# Reading a nanobody interface with a DUF3791 protein

The target is a bacterial DUF3791 domain-containing protein, possibly a single domain of it: MKTTKPDYGLNEIEFAIFCIENIATSLNKDSVETYDILKTTGILDEYILPCYDVLHTQGKDYIINDIIELMKRKGVEERSDKV

The starting binder is a nanobody: QVQLVETGGGLVQAGGSLRLSCAASGNNFRILVMGWYRQAPGKQRELVAAILRRGGTYYADSVQGRFTISRDNAKNAVYLQMNSLTPEDTAVYFCNANILDYDDGGRLSYYWGQGTQVTVSS

In silico complex, binder last:
């Protein structure tokens, strides 16, 4: 059963910001553009925030590369699904 | 749709071992994160162990060295080997998975199992 009403606290929000800023730096994109991508792909709301408990325990490089790979997969999946 | 199936709970004497299994069944999905949480009566649910798709792992301090999480990619299954159990390990154990579902438009979803009781007697 999926819950969609957890009260995300300061720790989860700070982690999300950490991810956005570091992904933006890694991809040489601005933070607003990065946020928009993570939001529209569902990665922010359905991966980063819900998996905070696990993700934040990993090293920075692991986390950032993991999310970037997921962004690439979502792009391929979206193209395959609709076209 | 993806379903999580938990097995392996039960009653065991202190010092004993149990092996929990959590298998995700369905088609055309990828497991991103899979973990075990536990909840003892009157306590909040806590993360016990987790494994990520690229092999990263996590263990709570209270179980480090006694519990081992492992993965069978062919079966989309994750196992929690629990050794040297004590009464303090008594709880309902829940499997949790975050999944990329290719049949659902590449939707990211997370699922909880129904829980399995682990009871450790002295």
């Amino acid at each position: 059963m999926k819950t969609t009403k957890p009260d995300y606290g300061l720790n989860e929000i700070e982690f999300a910001i950490f991810c956005i800023e570091n992904i933006a730096t890694s991809l040489n994109k601005d933070s607003v553009e990065t946020y928009d991508i993570l939001k529209t792909t569902g990665i922010l709301d359905e991966y980063i925030l819900p998996c905070y408990d696990v993700l934040h325990t990993q090293g920075k490089d692991y986390i950032i590369n993991d999310i970037i790979e997921l962004m690439k997969r979502k792009g391929v999946e979206e193209r395959s699904d609709k076209v | 749709q993806v379903q999580l199936v938990e097995t392996g709970g039960g009653l065991v004497q202190a010092g004993g071992s149990l092996r929990l299994s959590c298998a995700a069944s369905g088609n055309n999905f990828r497991i991103l994160v899979m973990g075990w949480y536990r909840q003892a009566p009157g306590k909040q649910r806590e993360l016990v162990a987790a494994i990520l798709r690229r092999g990263g792992t996590y263990y709570a301090d209270s179980v480090q060295g006694r519990f081992t999480i492992s993965r069978d990619n062919a079966k989309n299954a994750v196992y929690l080997q629990m050794n040297s159990l004590t009464p303090e390990d008594t709880a309902v154990y829940f499997c949790n998975a975050n999944i990329l579902d290719y049949d659902d438009g590449g939707r990211l979803s997370y699922y909880w199992g129904q829980g399995t009781q682990v009871t450790v007697s002295s």

The site is mostly helical. Target residues Tyr47, Val54, Tyr62 and Leu70 offer nonpolar surface, alongside charged Glu46, Asp66, Glu69, Arg73 and Lys74. All structures and outcomes here are computed, and none has been tested experimentally.

Numbering is sequential along each chain, rather than by an antibody scheme. Mutated residues belong to the binder, and their partners to the target unless stated otherwise. Each trial is compared with the working design, the best so far.

## The three binding loops and the nonpolar surface

Problem: Trial 1 makes Asn98Leu+Tyr110Phe in CDR3. Asn98 hydrogen-bonds to Glu46's backbone and touches Tyr47 and Cys51, while Tyr110 rests on Pro50. What does removing their polar groups do?

Solution: The pair is computed to be neutral and is not kept. Leu98 retains only Tyr47, while Phe110 adds Cys51. New packing may offset the lost hydrogen bond.

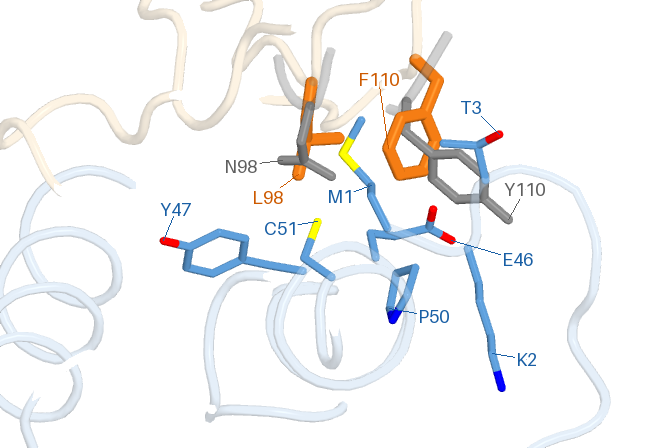
Asn98Leu+Tyr110Phe near target Tyr47, Pro50 and Cys51, with old side chains gray, new ones orange and target residues blue. Only one of the repeated predictions is pictured each time, with dashes for its possible hydrogen bonds; the discussion ignores those that don't recur across predictions.

Problem: Leu32 in CDR1 contacts Tyr47 and Leu70, and Leu52 in CDR2 contacts Val54, Gln58 and Tyr62. How does trial 2, Leu32Val+Leu52Glu, fare?

Solution: It is predicted to impair binding, and no reliable pose emerges. Shortening one leucine and charging the other probably suits these nonpolar partners poorly.

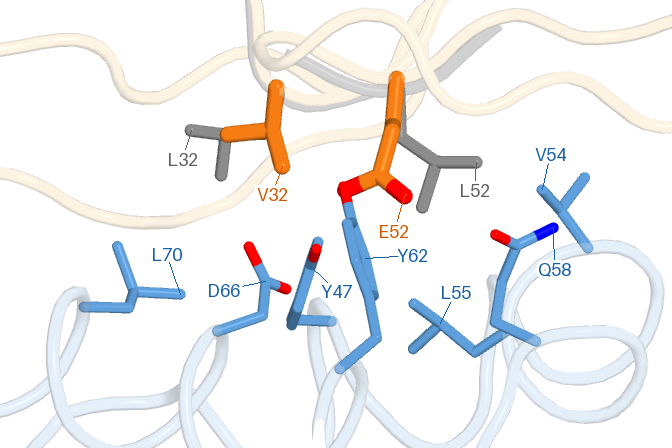
Leu32Val+Leu52Glu, overlaid on the earlier pose, near target Tyr47, Val54, Tyr62 and Leu70.

Problem: Trial 3 is Tyr58Arg+Leu108Glu. Tyr58 in CDR2 lies against Thr57, and Leu108 in CDR3 against Ile43 and Leu70. What happens with charges here?

Solution: The change is computed to be unfavorable, leaving the binder's placement uncertain. Either charge may be costly to shield from water, and Glu108 could repel nearby Glu46.

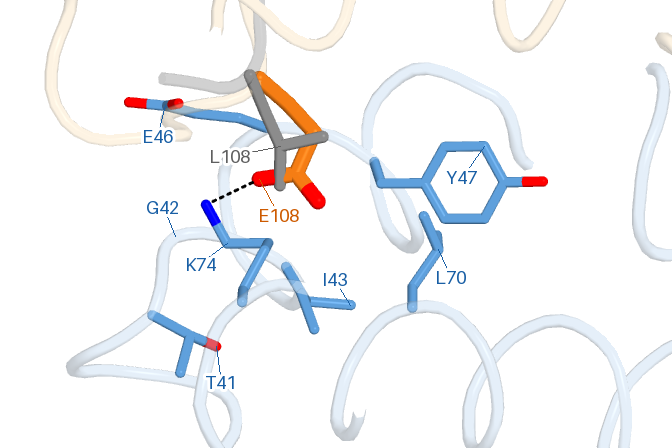
Leu108Glu near target Ile43, Glu46 and Leu70.

Problem: In CDR2, Ala50 touches Val54 and Gly55 grazes Tyr62. What does the added bulk of trial 4, Ala50Ile+Gly55Ile, bring?

Solution: The pair is predicted to impair binding and yields no dependable pose. Position 50 may lack room, or the loop may need glycine's flexibility.

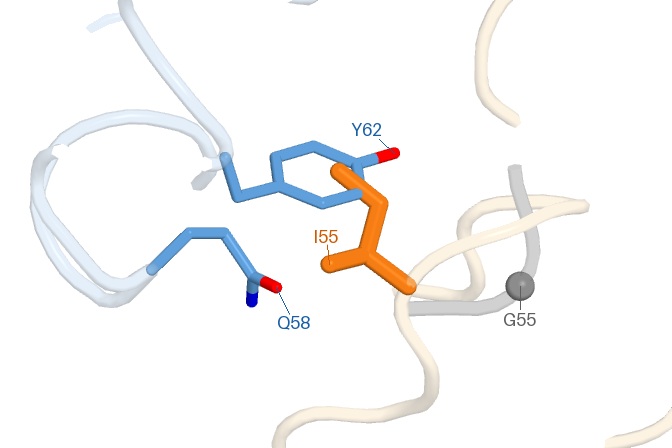
Gly55Ile, overlaid on the earlier pose, near target Gln58 and Tyr62.

Problem: Trial 5, Leu32Asp+Tyr110Val, replaces the leucine on Tyr47 and Leu70 and the ring on Pro50. What follows?

Solution: The result is computed to be unfavorable, with the docking unresolved. Both replacements are smaller and one is charged, so lost nonpolar packing is plausible.

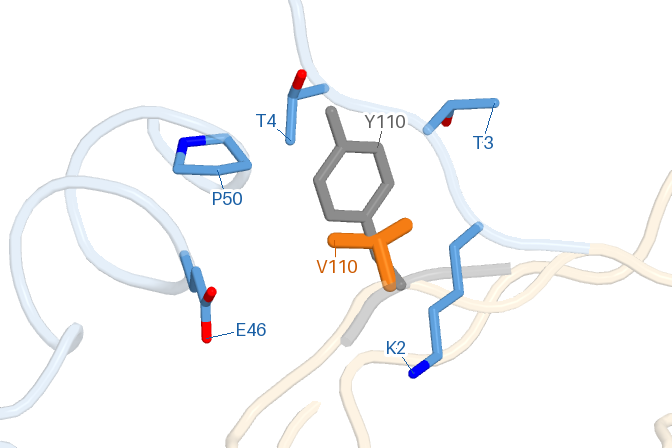
Tyr110Val near target Glu46 and Pro50.

## Around the target's Arg73 and Val54

Problem: Arg30 in CDR1 sits near the like-charged Arg73, and Gly105 in CDR3 brushes Glu77. What comes of trial 6, Arg30Lys+Gly105Arg?

Solution: Predicted binding is essentially unchanged, so the starting design stays. Lys30 still puts positive charge beside Arg73. Arg105 forms a salt bridge with Asp81, perhaps too exposed to matter.

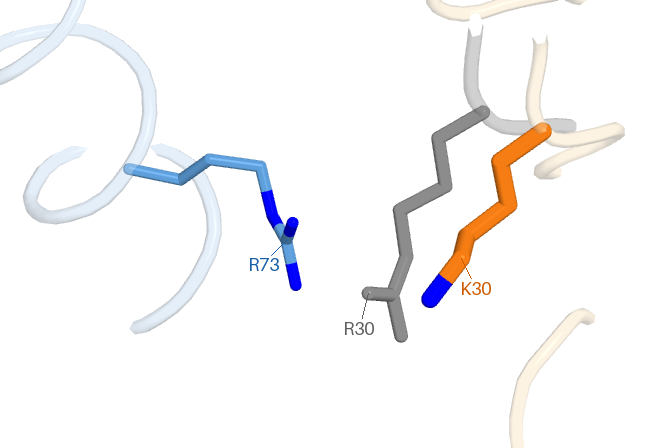
Arg30Lys beside target Arg73.

Problem: Trial 7, Arg30Tyr+Val33Ile, changes that same arginine and the CDR1 valine touching Tyr47, Cys51 and Val54. How does it compare?

Solution: It is predicted to improve binding and becomes the working design. Tyr30 lies against Arg73 and Ile33 keeps valine's partners, though binder Tyr37 loses its hydrogen bond to Asp53. Relieved repulsion, fuller packing or both may be responsible.

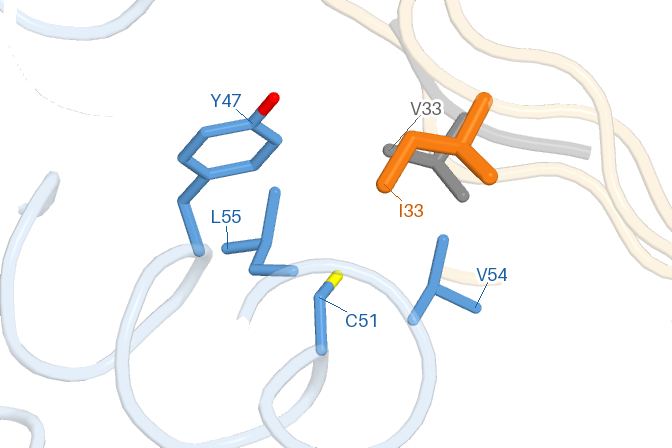
Val33Ile among target Tyr47, Cys51, Val54 and Leu55.

Problem: Ala50 still meets Val54, and Tyr58 meets Thr57. What is the effect of trial 8, Ala50Tyr+Tyr58Arg?

Solution: The pair is computed to be strongly unfavorable, and no trustworthy pose is found. Crowding at 50 would fit trial 4, and losing the ring at 58 would fit trial 3.

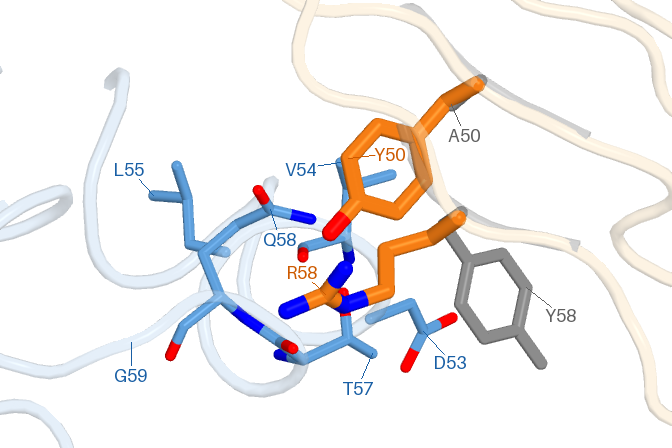
Ala50Tyr+Tyr58Arg, overlaid on the earlier pose, near target Val54 and Thr57.

Problem: Trial 9 makes Leu52Phe+Tyr102Asp. Leu52 contacts Val54, Gln58 and Tyr62, while Tyr102 in CDR3 hydrogen-bonds to Arg73 and touches Glu77. Which way does this go?

Solution: It is predicted to impair binding. Phe52 adds Leu55, but Asp102 holds no lasting contact, and binder Asn98 loses its bond to Glu46. Those losses may outweigh the extra packing.

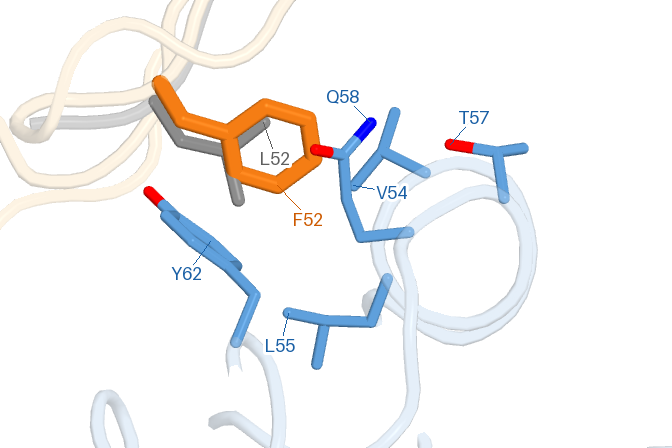
Leu52Phe near target Val54, Leu55, Gln58 and Tyr62.

## CDR2 and CDR3 at either side of the site

Problem: The backbone of Thr57 in CDR2 hydrogen-bonds to Gln58, and Leu108 touches Ile43, Glu46 and Leu70. What does trial 10, Thr57Val+Leu108Ile, do?

Solution: The pair is computed to be favorable and is carried forward. Val57 preserves the backbone bond, and Ile108 gains one to Glu46 despite touching fewer residues. Its branching may help position the main chain.

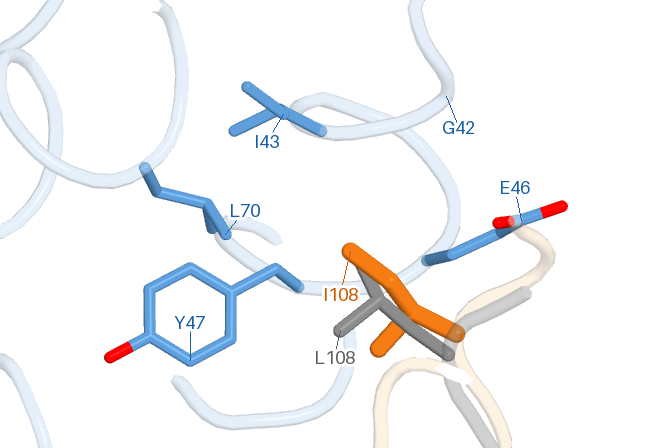
Leu108Ile near target Ile43, Glu46 and Leu70.

Problem: Arg54 in CDR2 hydrogen-bonds with Tyr62 and lies against it and Asp66, while Ile99 in CDR3 has no consistent partner. How does trial 11, Arg54Phe+Ile99Ala, turn out?

Solution: It is predicted to improve binding, and both mutations join the working design. Phe54 keeps its backbone bond to Tyr62 and extends the packing to Glu69, although binder Arg53 now approaches Arg73. The ring may cover this helix better, but Ala99, still without a partner, could contribute indirectly.

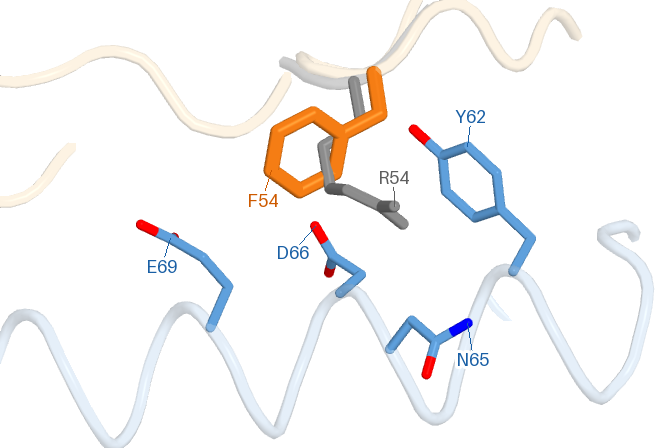
Arg54Phe near target Tyr62, Asp66 and Glu69.

Problem: Trial 12 is Gly56Ile+Gly106Ser. Gly56 in CDR2 skims Gln58 and Tyr62, and the backbone of Gly106 in CDR3 bonds to Lys74. What do side chains change here?

Solution: They are computed to be highly unfavorable. Ser106 keeps its bond and Ile56 reaches Tyr62, but binder Phe54 and Val57 lose their backbone bonds. This suggests a distorted CDR2.

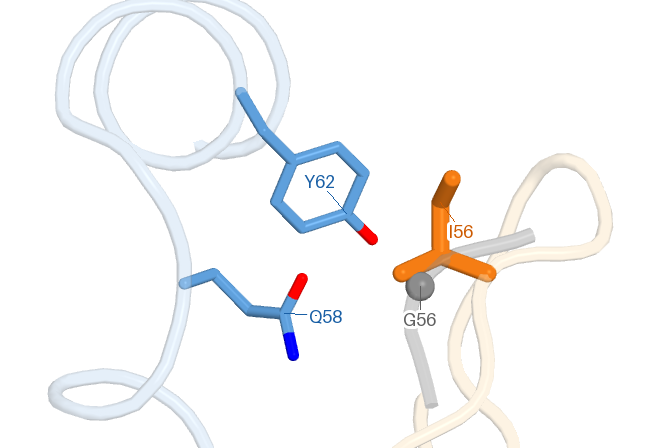
Gly56Ile near target Gln58 and Tyr62.

Problem: Tyr58 rests on Thr57, and Tyr102 now only brushes Arg73. What results from trial 13, Tyr58Gly+Tyr102Trp?

Solution: The pair is predicted to impair binding severely, with no credible pose. Losing the ring at 58 is again a suspect, though tryptophan's bulk may also interfere.

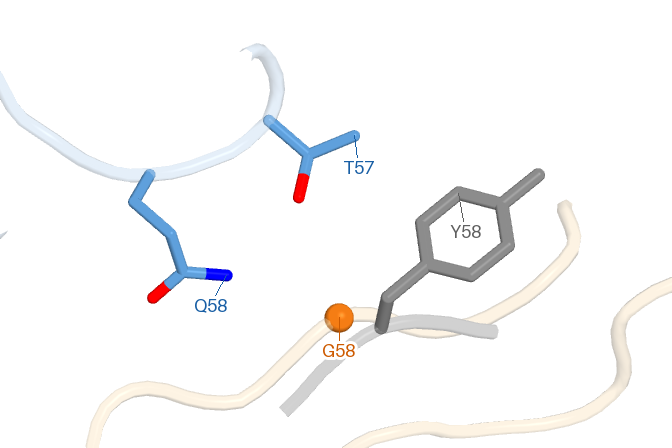
Tyr58Gly near target Thr57 and Gln58.

Problem: Trial 14, Leu32Ile+Ala50Pro, alters the contacts with Tyr47, Leu70 and Val54 while keeping them nonpolar. What is the outcome?

Solution: It is computed to be very unfavorable. Both residues retain their partners, yet binder Tyr30 loses a hydrogen bond to Arg73 and binder Arg53 its bonds to Asp66. Proline's constraint or isoleucine's shape may shift the loops.

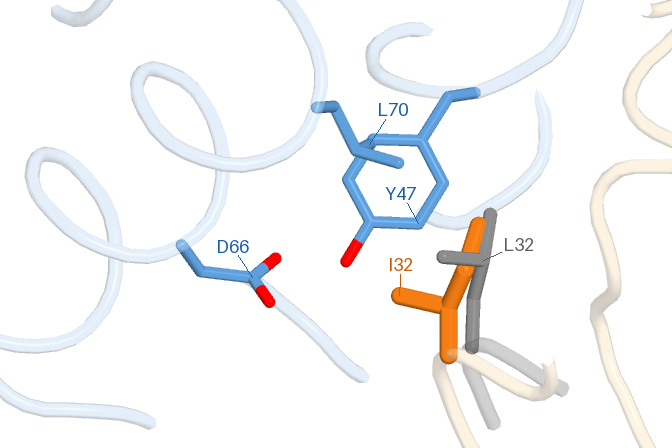
Leu32Ile near target Tyr47, Asp66 and Leu70.

Problem: Arg53 in CDR2 forms salt bridges with Asp66 and Glu69 and bonds to Asp66's backbone, but sits near Arg73. Gly105 grazes Lys74. How does trial 15, Arg53Tyr+Gly105Asn, fare?

Solution: The change is predicted to impair binding. Tyr53 only skims Tyr62 and Arg73, Asn105 finds no stable partner, and binder Tyr30 loses its hydrogen bond. The salt bridges probably outweigh the repulsion.

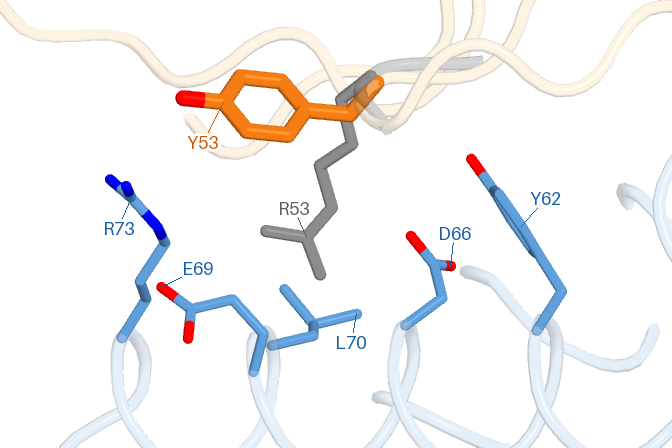
Arg53Tyr near target Asp66, Glu69 and Arg73.

Problem: Phe54 covers Tyr62, Asp66 and Glu69, while Ile108 touches Glu46 and Leu70. What happens in trial 16, Phe54Gly+Ile108Thr?

Solution: The pair is computed to be strongly unfavorable. Thr108 adds a hydrogen bond to Glu46, but Gly54 keeps only its backbone bond and binder Arg53 loses its salt bridge to Glu69. The missing ring is a likely cause, though untested alone.

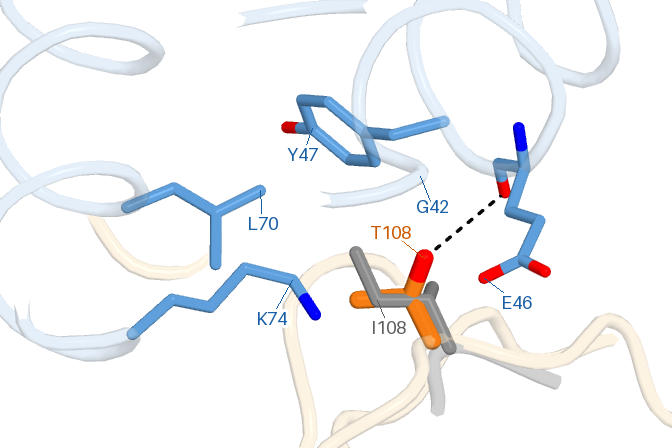
Ile108Thr near target Glu46, Tyr47 and Leu70.

## The interface as a whole

The best design, from trial 11, carries Arg30Tyr+Val33Ile+Arg54Phe+Thr57Val+Ile99Ala+Leu108Ile. It has a confidently modelled interface and is predicted to bind far better than the start: QVQLVETGGGLVQAGGSLRLSCAASGNNFYILIMGWYRQAPGKQRELVAAILRFGGVYYADSVQGRFTISRDNAKNAVYLQMNSLTPEDTAVYFCNANALDYDDGGRISYYWGQGTQVTVSS

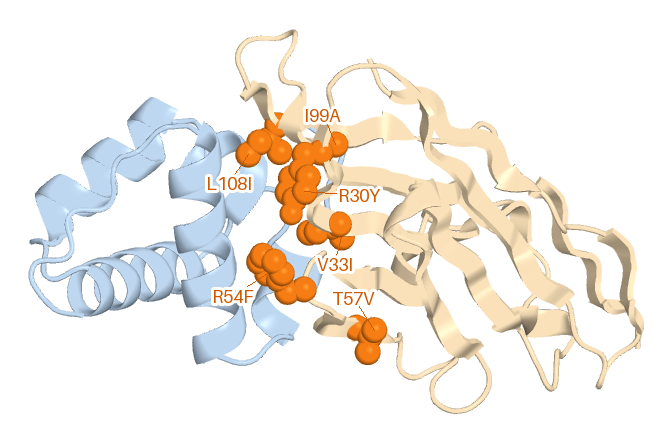
The final complex, with the target pale blue, the binder pale orange and side chains that differ from the start as orange spheres.

Because mutations came in pairs, individual preferences remain inferences. The predictions favor nonpolar binder residues over the target's Tyr47, Val54 and Leu70: Leu32, Ile33, Leu52, Ile108 and a small Ala50. They favor rings at binder positions 30, 54, 58 and 110, facing Arg73, Tyr62, Thr57 and Pro50 respectively, and Arg53 paired with Asp66 and Glu69. Backbone hydrogen bonds from binder positions 54, 57, 106 and 108 complete the interface.

The predictions disfavor charges at the nonpolar contacts, bulk or proline at binder position 50, and isoleucine in place of the CDR2 glycines.